The target is an H-type lectin domain-containing protein from Neisseria.

Target sequence: MTLVERFKLFVDAVAAQFKAQEAEIIAIKTAANGGKKEYREVYVPRGSIKFHEGNSNNKWITIPFDVPFSERPMVNVVLDIQDPTIRISYVGNITTEGFDIGINYAPSLNGLWYQAWIVDK

Starting antibody Fv, with the heavy chain (HC) and light chain (LC) each numbered sequentially: VH: QVQLQQPGAEVVKPGASVRLSCKASGYDITFYYMNWVKQRPGQGLEWIGNIDPDDGKTNHNEKFKSKATLTADTSSSTAYMQLSSLTSDDSAVYYCARSTVFRTLLYYWGQGTTLTVSS VL: DVQMTQSPASLSVSVGETVTITCRASENLNNELAWYQQKQGKSPQLLVYAASNLVAGVPSRFSGSGSGTQYSLKINSLQSEDFGSYYCQHYGKKRATFGSGTKLEIK

Predicted structure:
Amino acid sequence: MTLVERFKLFVDAVAAQFKAQEAEIIAIKTAANGGKKEYREVYVPRGSIKFHEGNSNNKWITIPFDVPFSERPMVNVVLDIQDPTIRISYVGNITTEGFDIGINYAPSLNGLWYQAWIVDK
Amino acid sequence: QVQLQQPGAEVVKPGASVRLSCKASGYDITFYYMNWVKQRPGQGLEWIGNIDPDDGKTNHNEKFKSKATLTADTSSSTAYMQLSSLTSDDSAVYYCARSTVFRTLLYYWGQGTTLTVSS
Amino acid sequence: DVQMTQSPASLSVSVGETVTITCRASENLNNELAWYQQKQGKSPQLLVYAASNLVAGVPSRFSGSGSGTQYSLKINSLQSEDFGSYYCQHYGKKRATFGSGTKLEIK
């Protein structure tokens, strides 16, 4: 084996070790979040909410992510409401950029909480 | 895919005005703020201000309030910044960048327009 | 308005070294602090938000830390592609303020 061949084997081994260490750091961070990658909890106050066009009683709300996800996330939403007549929320159109929520009645909506994350597969 | 497209260069004379454009694609601009950022050659970034294209409301860095006028045209998905009374101090790269309506985090940027103010 | 002091203004370092860039604010930022990288001739790129959250795809050799009025960006084992300028930014709902920047150059 020539000196050049030995050097190449060494460089390849070092590169593989750096790649493995990076993967291990990511795995530790994911485990610390209960298997959730890119996890976020966000409160969105009413004043920051924008509605899609729709009829007055069925509103679609677009919630953009501040920073896009690397892939389509899971989303969990809780409405912050004062009036119990707002009971139904639907989450749809989830992308790396944001998601939509459908609600049946908007006037007493104070805001919403959401959680979003990528499940480690 | 979100893209912000800006002209590469503009050359103008002192005392004139110029309108810089930022054409957005891949999303609905009425749900996001459009921000503008100045960078003089060899210098840092300065936030100029932003606009909500939905209602036309703007926020400015006080330094630029009289210099820069921000507008948007939702039908063409284009944001504009007009710079008035141009001097050599206005020669810079001008970026547009998108943020949400609740945090001025700038993930998506245009490529920038190089403005040269030259007699 | 928040005043942002970034240090050092420039730094000449070799590949493989560890670099720390500091950003100090005139008031508590409540971790509403971002870091951007700008390579020569390119647009800035967001690296870190909320003081310590790394944007997906940014190498793990980058890390953000700090709270209150003092924040840092650390680059472990500097690579040749890491040279350029770095900016901290305080972000709010409707406003932003950038630090003065740090130029990172090859020694």

All structures and binding outcomes described here are computed predictions, not measurements.

## Step 1: HC T100R

HC Thr100, in CDR-H3, rests against target Pro64 and Asp66 and hydrogen-bonds to the aspartate. With arginine here, the design is predicted to bind much worse, and the starting design remains the parent. No reliable complex emerges to inspect. Arginine might seem a natural partner for Asp66, but it is probably too long for a spot that threonine fills at close range.

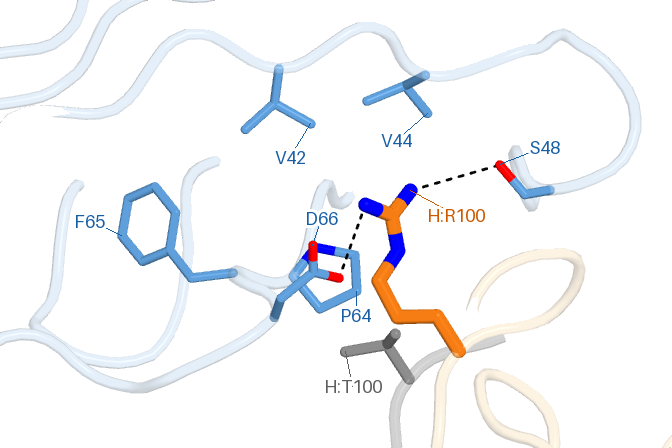
HC T100R near target Pro64, Phe65 and Asp66, with the old side chain gray, the new one orange and target residues blue. The close-ups each come from a single predicted structure, whose polar contacts are dashed; only those that persist from model to model count as bonds in the text.

## Step 2: HC D52K/L105P and LC Y49S

HC Asp52, in CDR-H2, forms a salt bridge with target Lys50. HC Leu105, in CDR-H3, touches target Asp66, and the framework residue LC Tyr49 lies against target Val67. Predicted binding is sharply reduced, so the edits are dropped. The placement of the antibody becomes uncertain, and any of the three could be responsible: lysine would face a like charge, proline constrains the loop, and serine gives up an aromatic surface.

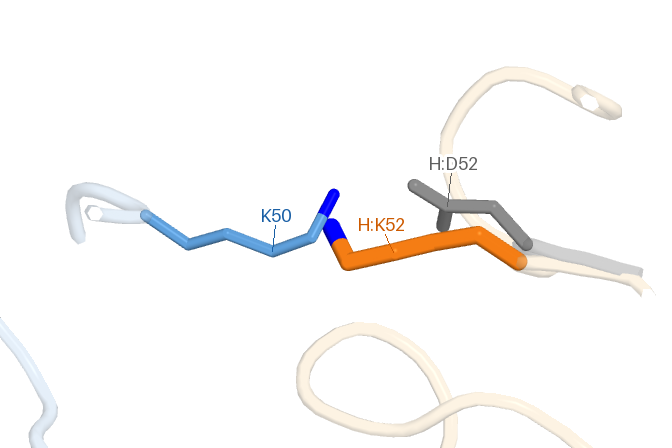
HC D52K beside target Lys50, with the variant overlaid on the parent's pose.

## Step 3: HC F31G/F102N

HC Phe31, in CDR-H1, covers target Lys50, His52 and Thr62, while HC Phe102, in CDR-H3, contacts target Val44, Ser48 and Pro64. Replacing both rings is predicted to be strongly advantageous, and this design becomes the parent.

HC Gly31 only grazes target Lys50, although the backbone of HC Thr30 now hydrogen-bonds to that lysine. HC Asn102 stays against target Val44 and Ser48 and adds hydrogen bonds to Ser48 and the backbone of Tyr43. An amide can satisfy polar groups that a phenyl ring cannot, a plausible source of the gain, though this step alone cannot separate the edits.

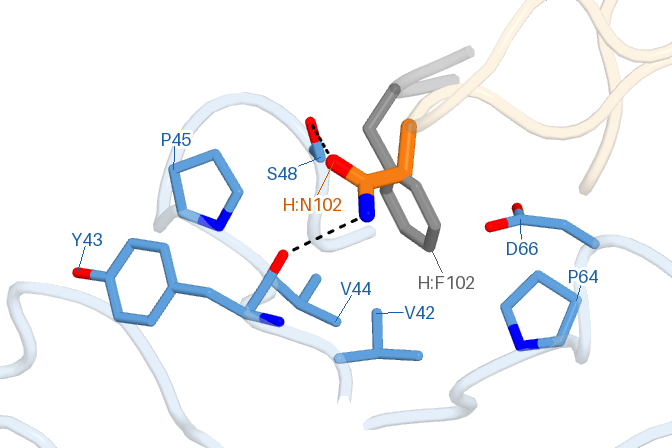
HC F102N among target Tyr43, Val44, Ser48 and Pro64.

## Step 4: LC K93S

In the parent, LC Lys93 of CDR-L3 makes only glancing contact with target Pro45 and Ser48. The serine variant is predicted to bind worse and is set aside.

LC Ser93 has no consistent contact with the target, and CDR-H3 shifts its contacts. HC Asn102 loses target Val44 and its bond to the Tyr43 backbone, which HC Arg103 takes over, while HC Leu105 settles against target Val67. The lysine may therefore help indirectly, by keeping Asn102 in position.

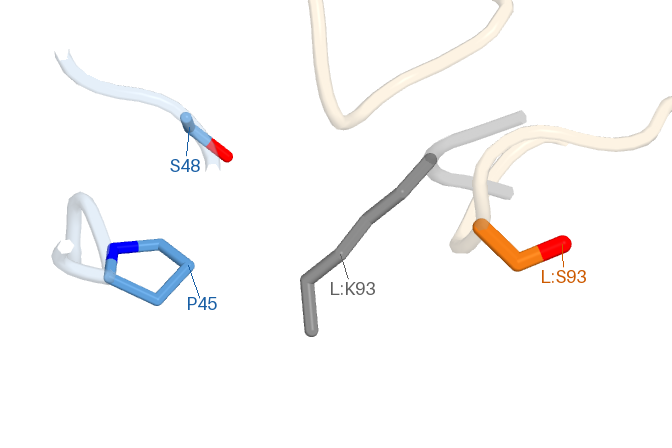
LC K93S next to target Pro45 and Ser48.

## Step 5: HC R98D

HC Arg98, at the base of CDR-H3, makes a salt bridge with target Glu97. Reversing its charge is predicted to be severely damaging, and the arginine stays. The variant has no well-defined binding mode, most likely because an attractive pair has become two repelling carboxylates.

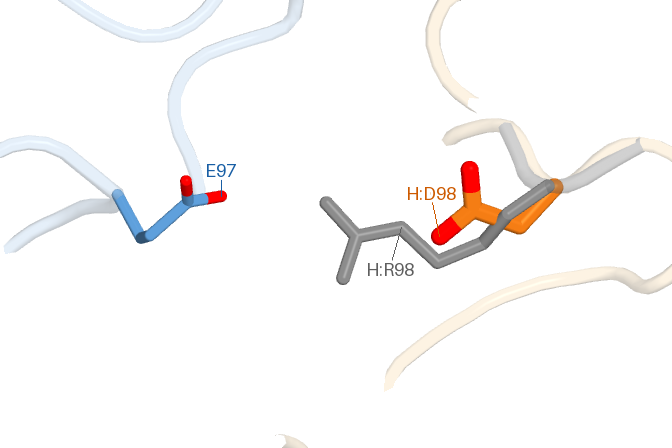
HC R98D and target Glu97, with the variant superposed on the parent's pose.

## Step 6: HC Y32L/R103Y

HC Tyr32, in CDR-H1, leans on target Pro64, and HC Arg103, in CDR-H3, lies against target Asp66. Together these edits are predicted to make binding much worse, and neither is kept. The model cannot place the variant with confidence. Losing a ring against the proline could be costly, as could losing a positive charge beside the aspartate, but their shares are unknown.

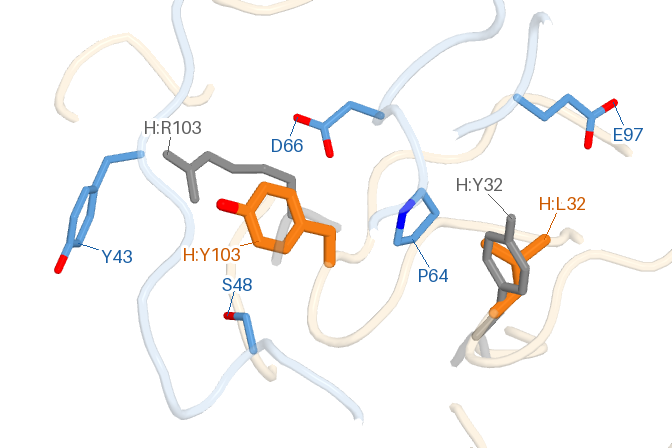
HC Y32L/R103Y with target Tyr43, Pro64 and Asp66.

## Step 7: HC L105Y and LC K93I

Both old residues touch the target lightly, HC Leu105 at Asp66 and Val67, and LC Lys93 at Pro45 and Ser48. Predicted binding is greatly reduced, leaving the parent as it was. There is no dependable structure to explain why. Tyrosine may crowd CDR-H3, and the loss of LC Lys93 may hurt as it did in step 4.

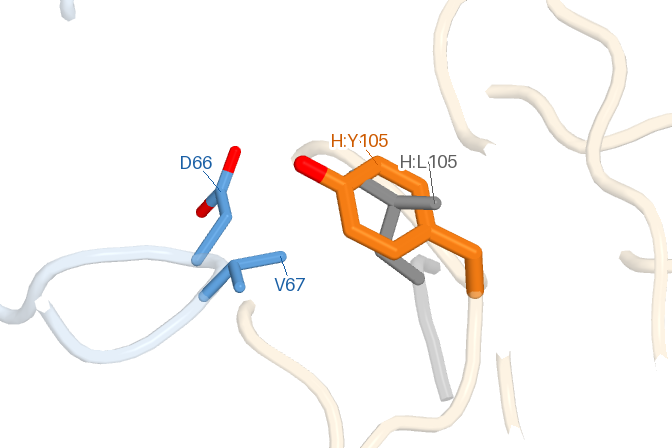
HC L105Y beside target Asp66 and Val67.

## Step 8: HC G31Y

This edit returns a ring to CDR-H1, where HC Gly31 just brushes target Lys50. Predicted binding is essentially unchanged, and the parent keeps its glycine.

HC Tyr31 spreads over target Lys50, His52 and Thr62 and hydrogen-bonds to His52, while the backbone bond from HC Thr30 to Lys50 disappears. Gain and loss may roughly cancel. Since such different residues fare alike here, the improvement in step 3 probably owes more to position 102.

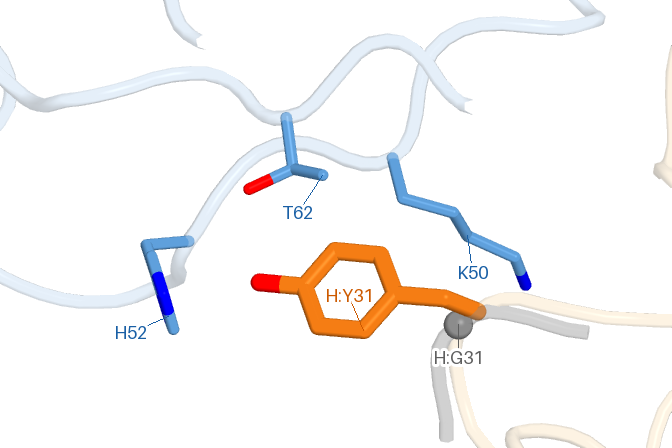
HC G31Y against target Lys50, His52 and Thr62.

## Step 9: HC V101K

HC Val101, in CDR-H3, sits against Ser48 in a short target helix. The lysine variant is predicted to bind better and becomes the new parent.

HC Lys101 keeps that contact and adds a hydrogen bond to Ser48 through its backbone, and LC Ala56 reaches target Ser70. Meanwhile, target Lys50 loses its bonds to HC Thr30 and Asp52. The new lysine forms no salt bridge, so the benefit may come from a small reseating of the loop.

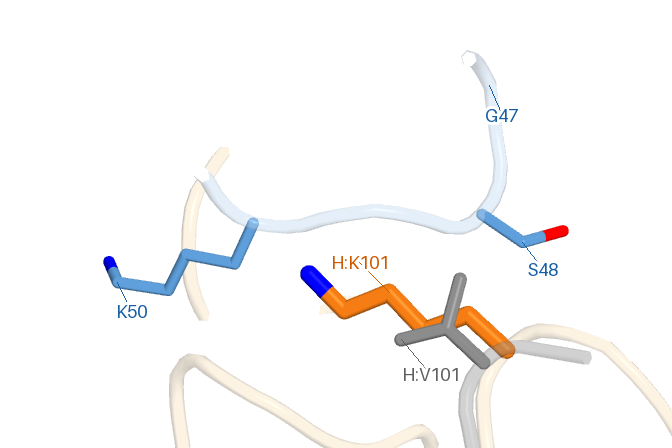
HC V101K near target Gly47, Ser48 and Lys50.

## Step 10: HC Y33H/K101V/N102F

HC Tyr33, in CDR-H1, has no lasting target contact. HC Lys101 and Asn102 both hydrogen-bond to target Ser48, and Asn102 also engages Val44 and the Tyr43 backbone. The combination is predicted to be damaging and is not carried forward.

HC His33 also stays clear of the target. HC Val101 touches target Ser48 and Lys50, and HC Phe102 touches Val44, Ser48, Pro64 and Asp66, but neither forms hydrogen bonds. That loss may explain the result, even though the salt bridge from HC Asp52 to target Lys50 returns and HC Arg103 picks up the Tyr43 backbone.

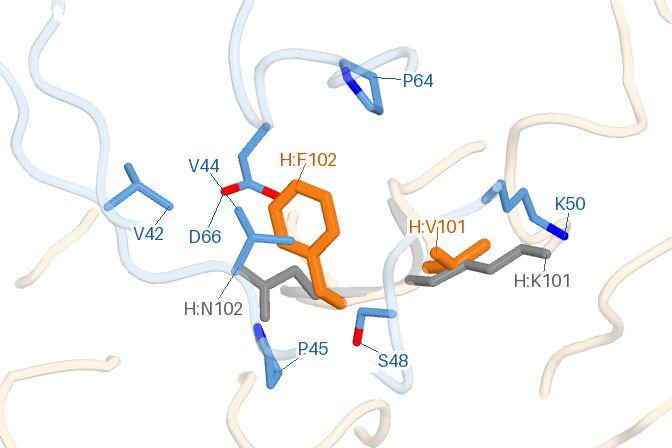
HC K101V/N102F with target Val44, Ser48, Lys50 and Pro64.

## Step 11: HC N102F

Here the only change is at HC Asn102, which touches target Val44 and bonds to Ser48 and the Tyr43 backbone. Predicted binding is reduced, so asparagine is retained.

HC Phe102 makes broad contact with target Val42, Val44, Pro45, Ser48 and Pro64, and HC Arg103 gains a salt bridge to target Asp66. Neither apparently makes up for the missing hydrogen bonds. This isolated edit suggests that the site prefers a compact polar group despite its hydrophobic surroundings.

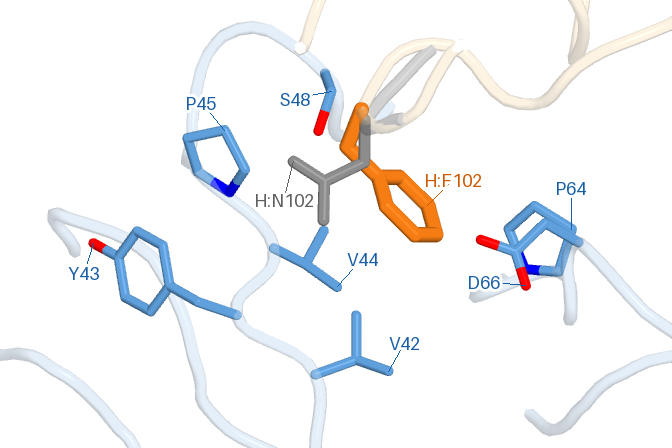
HC N102F among target Val42, Tyr43, Val44, Pro45, Ser48 and Pro64.

## Step 12: HC G31Y/Y32F/L105I

HC Gly31 grazes target Lys50, HC Tyr32 rests on target Pro64, and HC Leu105 skims target Asp66 and Val67. With all three changed, the design is predicted to bind better and takes over as the parent.

HC Tyr31 again covers target Lys50, His52 and Thr62, with a hydrogen bond to His52. HC Phe32 keeps the proline contact without a hydroxyl, and HC Ile105 sits more firmly against target Asp66. HC Arg103 gains a salt bridge to that aspartate, and LC Ala56 moves from target Ser70 to Glu38. A closer fit around Asp66 may help, but no single edit can be credited, and G31Y alone was neutral in an earlier parent.

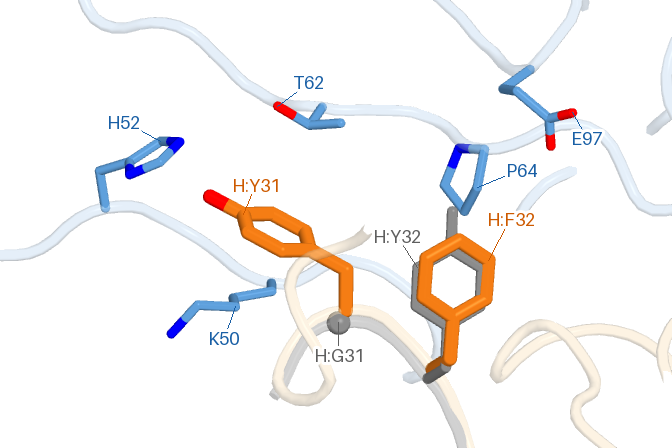
HC G31Y/Y32F with target Lys50, His52, Thr62 and Pro64.

## Step 13: HC K101Q

HC Lys101 contacts target Ser48 and hydrogen-bonds to it through the backbone. Glutamine keeps much of the length without the charge. It is predicted to bind worse, and the lysine stays.

HC Gln101 preserves the backbone bond and also touches target Lys50, which regains its salt bridge with HC Asp52 but loses contact with HC Thr30 and Tyr31. HC Asn102 recovers target Val44 and its bond to Ser48, while LC Val55 leaves target Val67. These mixed changes do not clearly explain the result, but the backbone bond alone seems insufficient to account for lysine's advantage.

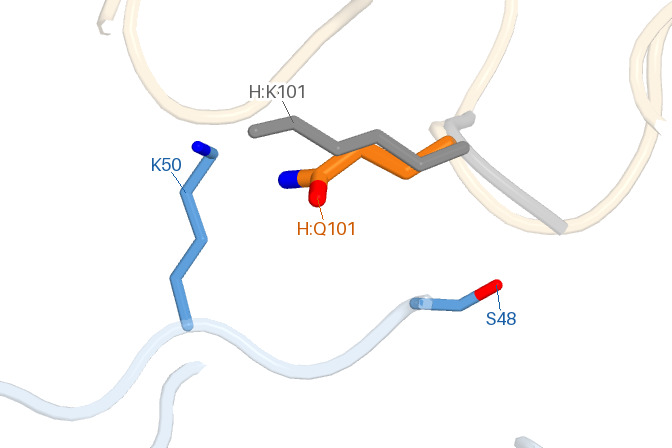
HC K101Q beside target Ser48 and Lys50.

## Step 14: HC R98K/N102H and LC Y49E

HC Arg98 pairs with target Glu97, and HC Asn102 touches target Ser48 and bonds to the Tyr43 backbone. LC Tyr49 lies against target Val67 and hydrogen-bonds to target Arg40. The edits are predicted to be highly damaging and are discarded.

No convincing complex is obtained, so the cause is open. Lysine keeps the charge but not arginine's hydrogen-bonding geometry, and histidine is bulkier than asparagine. Glutamate could attract target Arg40, yet it is a poor neighbor for Val67.

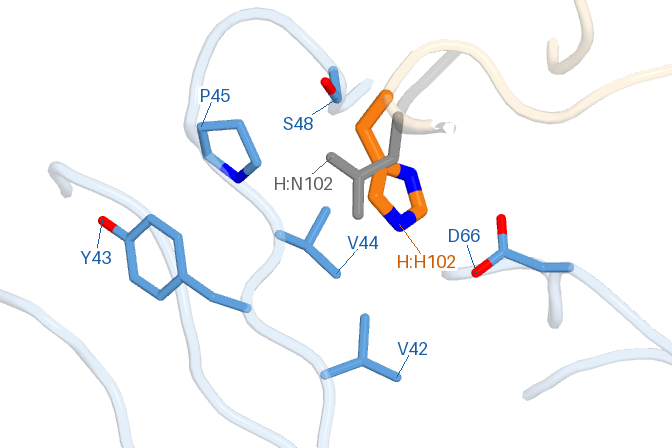
HC N102H near target Tyr43, Val44 and Ser48, with the variant overlaid on the parent's pose.

## The best design and what the target favors

The best design comes from step 12 and carries HC F31Y/Y32F/V101K/F102N/L105I, with the LC unchanged. It is predicted to bind much better than the starting design, through a confidently modelled interface.

Its sequence: VH: QVQLQQPGAEVVKPGASVRLSCKASGYDITYFYMNWVKQRPGQGLEWIGNIDPDDGKTNHNEKFKSKATLTADTSSSTAYMQLSSLTSDDSAVYYCARSTKNRTILYYWGQGTTLTVSS VL: DVQMTQSPASLSVSVGETVTITCRASENLNNELAWYQQKQGKSPQLLVYAASNLVAGVPSRFSGSGSGTQYSLKINSLQSEDFGSYYCQHYGKKRATFGSGTKLEIK

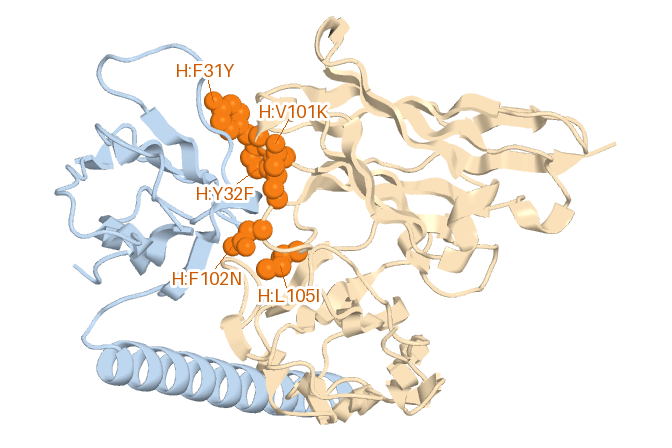
The whole final complex, with the target pale blue, the binder pale orange and side chains that differ from the start as orange spheres.

The predictions favor an interface carried by CDR-H3. Single edits support arginine at HC 98 opposite target Glu97, compact threonine at HC 100 against Pro64 and Asp66, lysine at HC 101 beside Ser48, and asparagine at HC 102 bonding to the Tyr43 backbone. LC Lys93 also seems worth keeping, despite its slight contact.

With less direct evidence, they favor arginine at HC 103 and an aliphatic residue at HC 105 near target Asp66, a ring at HC 32 on Pro64, and tyrosine at LC 49 by Arg40 and Val67. HC Tyr107 and Tyr108 around target Pro68, and HC Asp54 paired with target Lys50, contribute contacts but are untested. HC 31 accepts glycine or tyrosine, and the best design does without the HC Asp52 salt bridge.

The predictions argue against an acid facing target Glu97, a long side chain at HC 100, and exchanging the hydrogen bonds of HC 102 for a larger hydrophobic surface.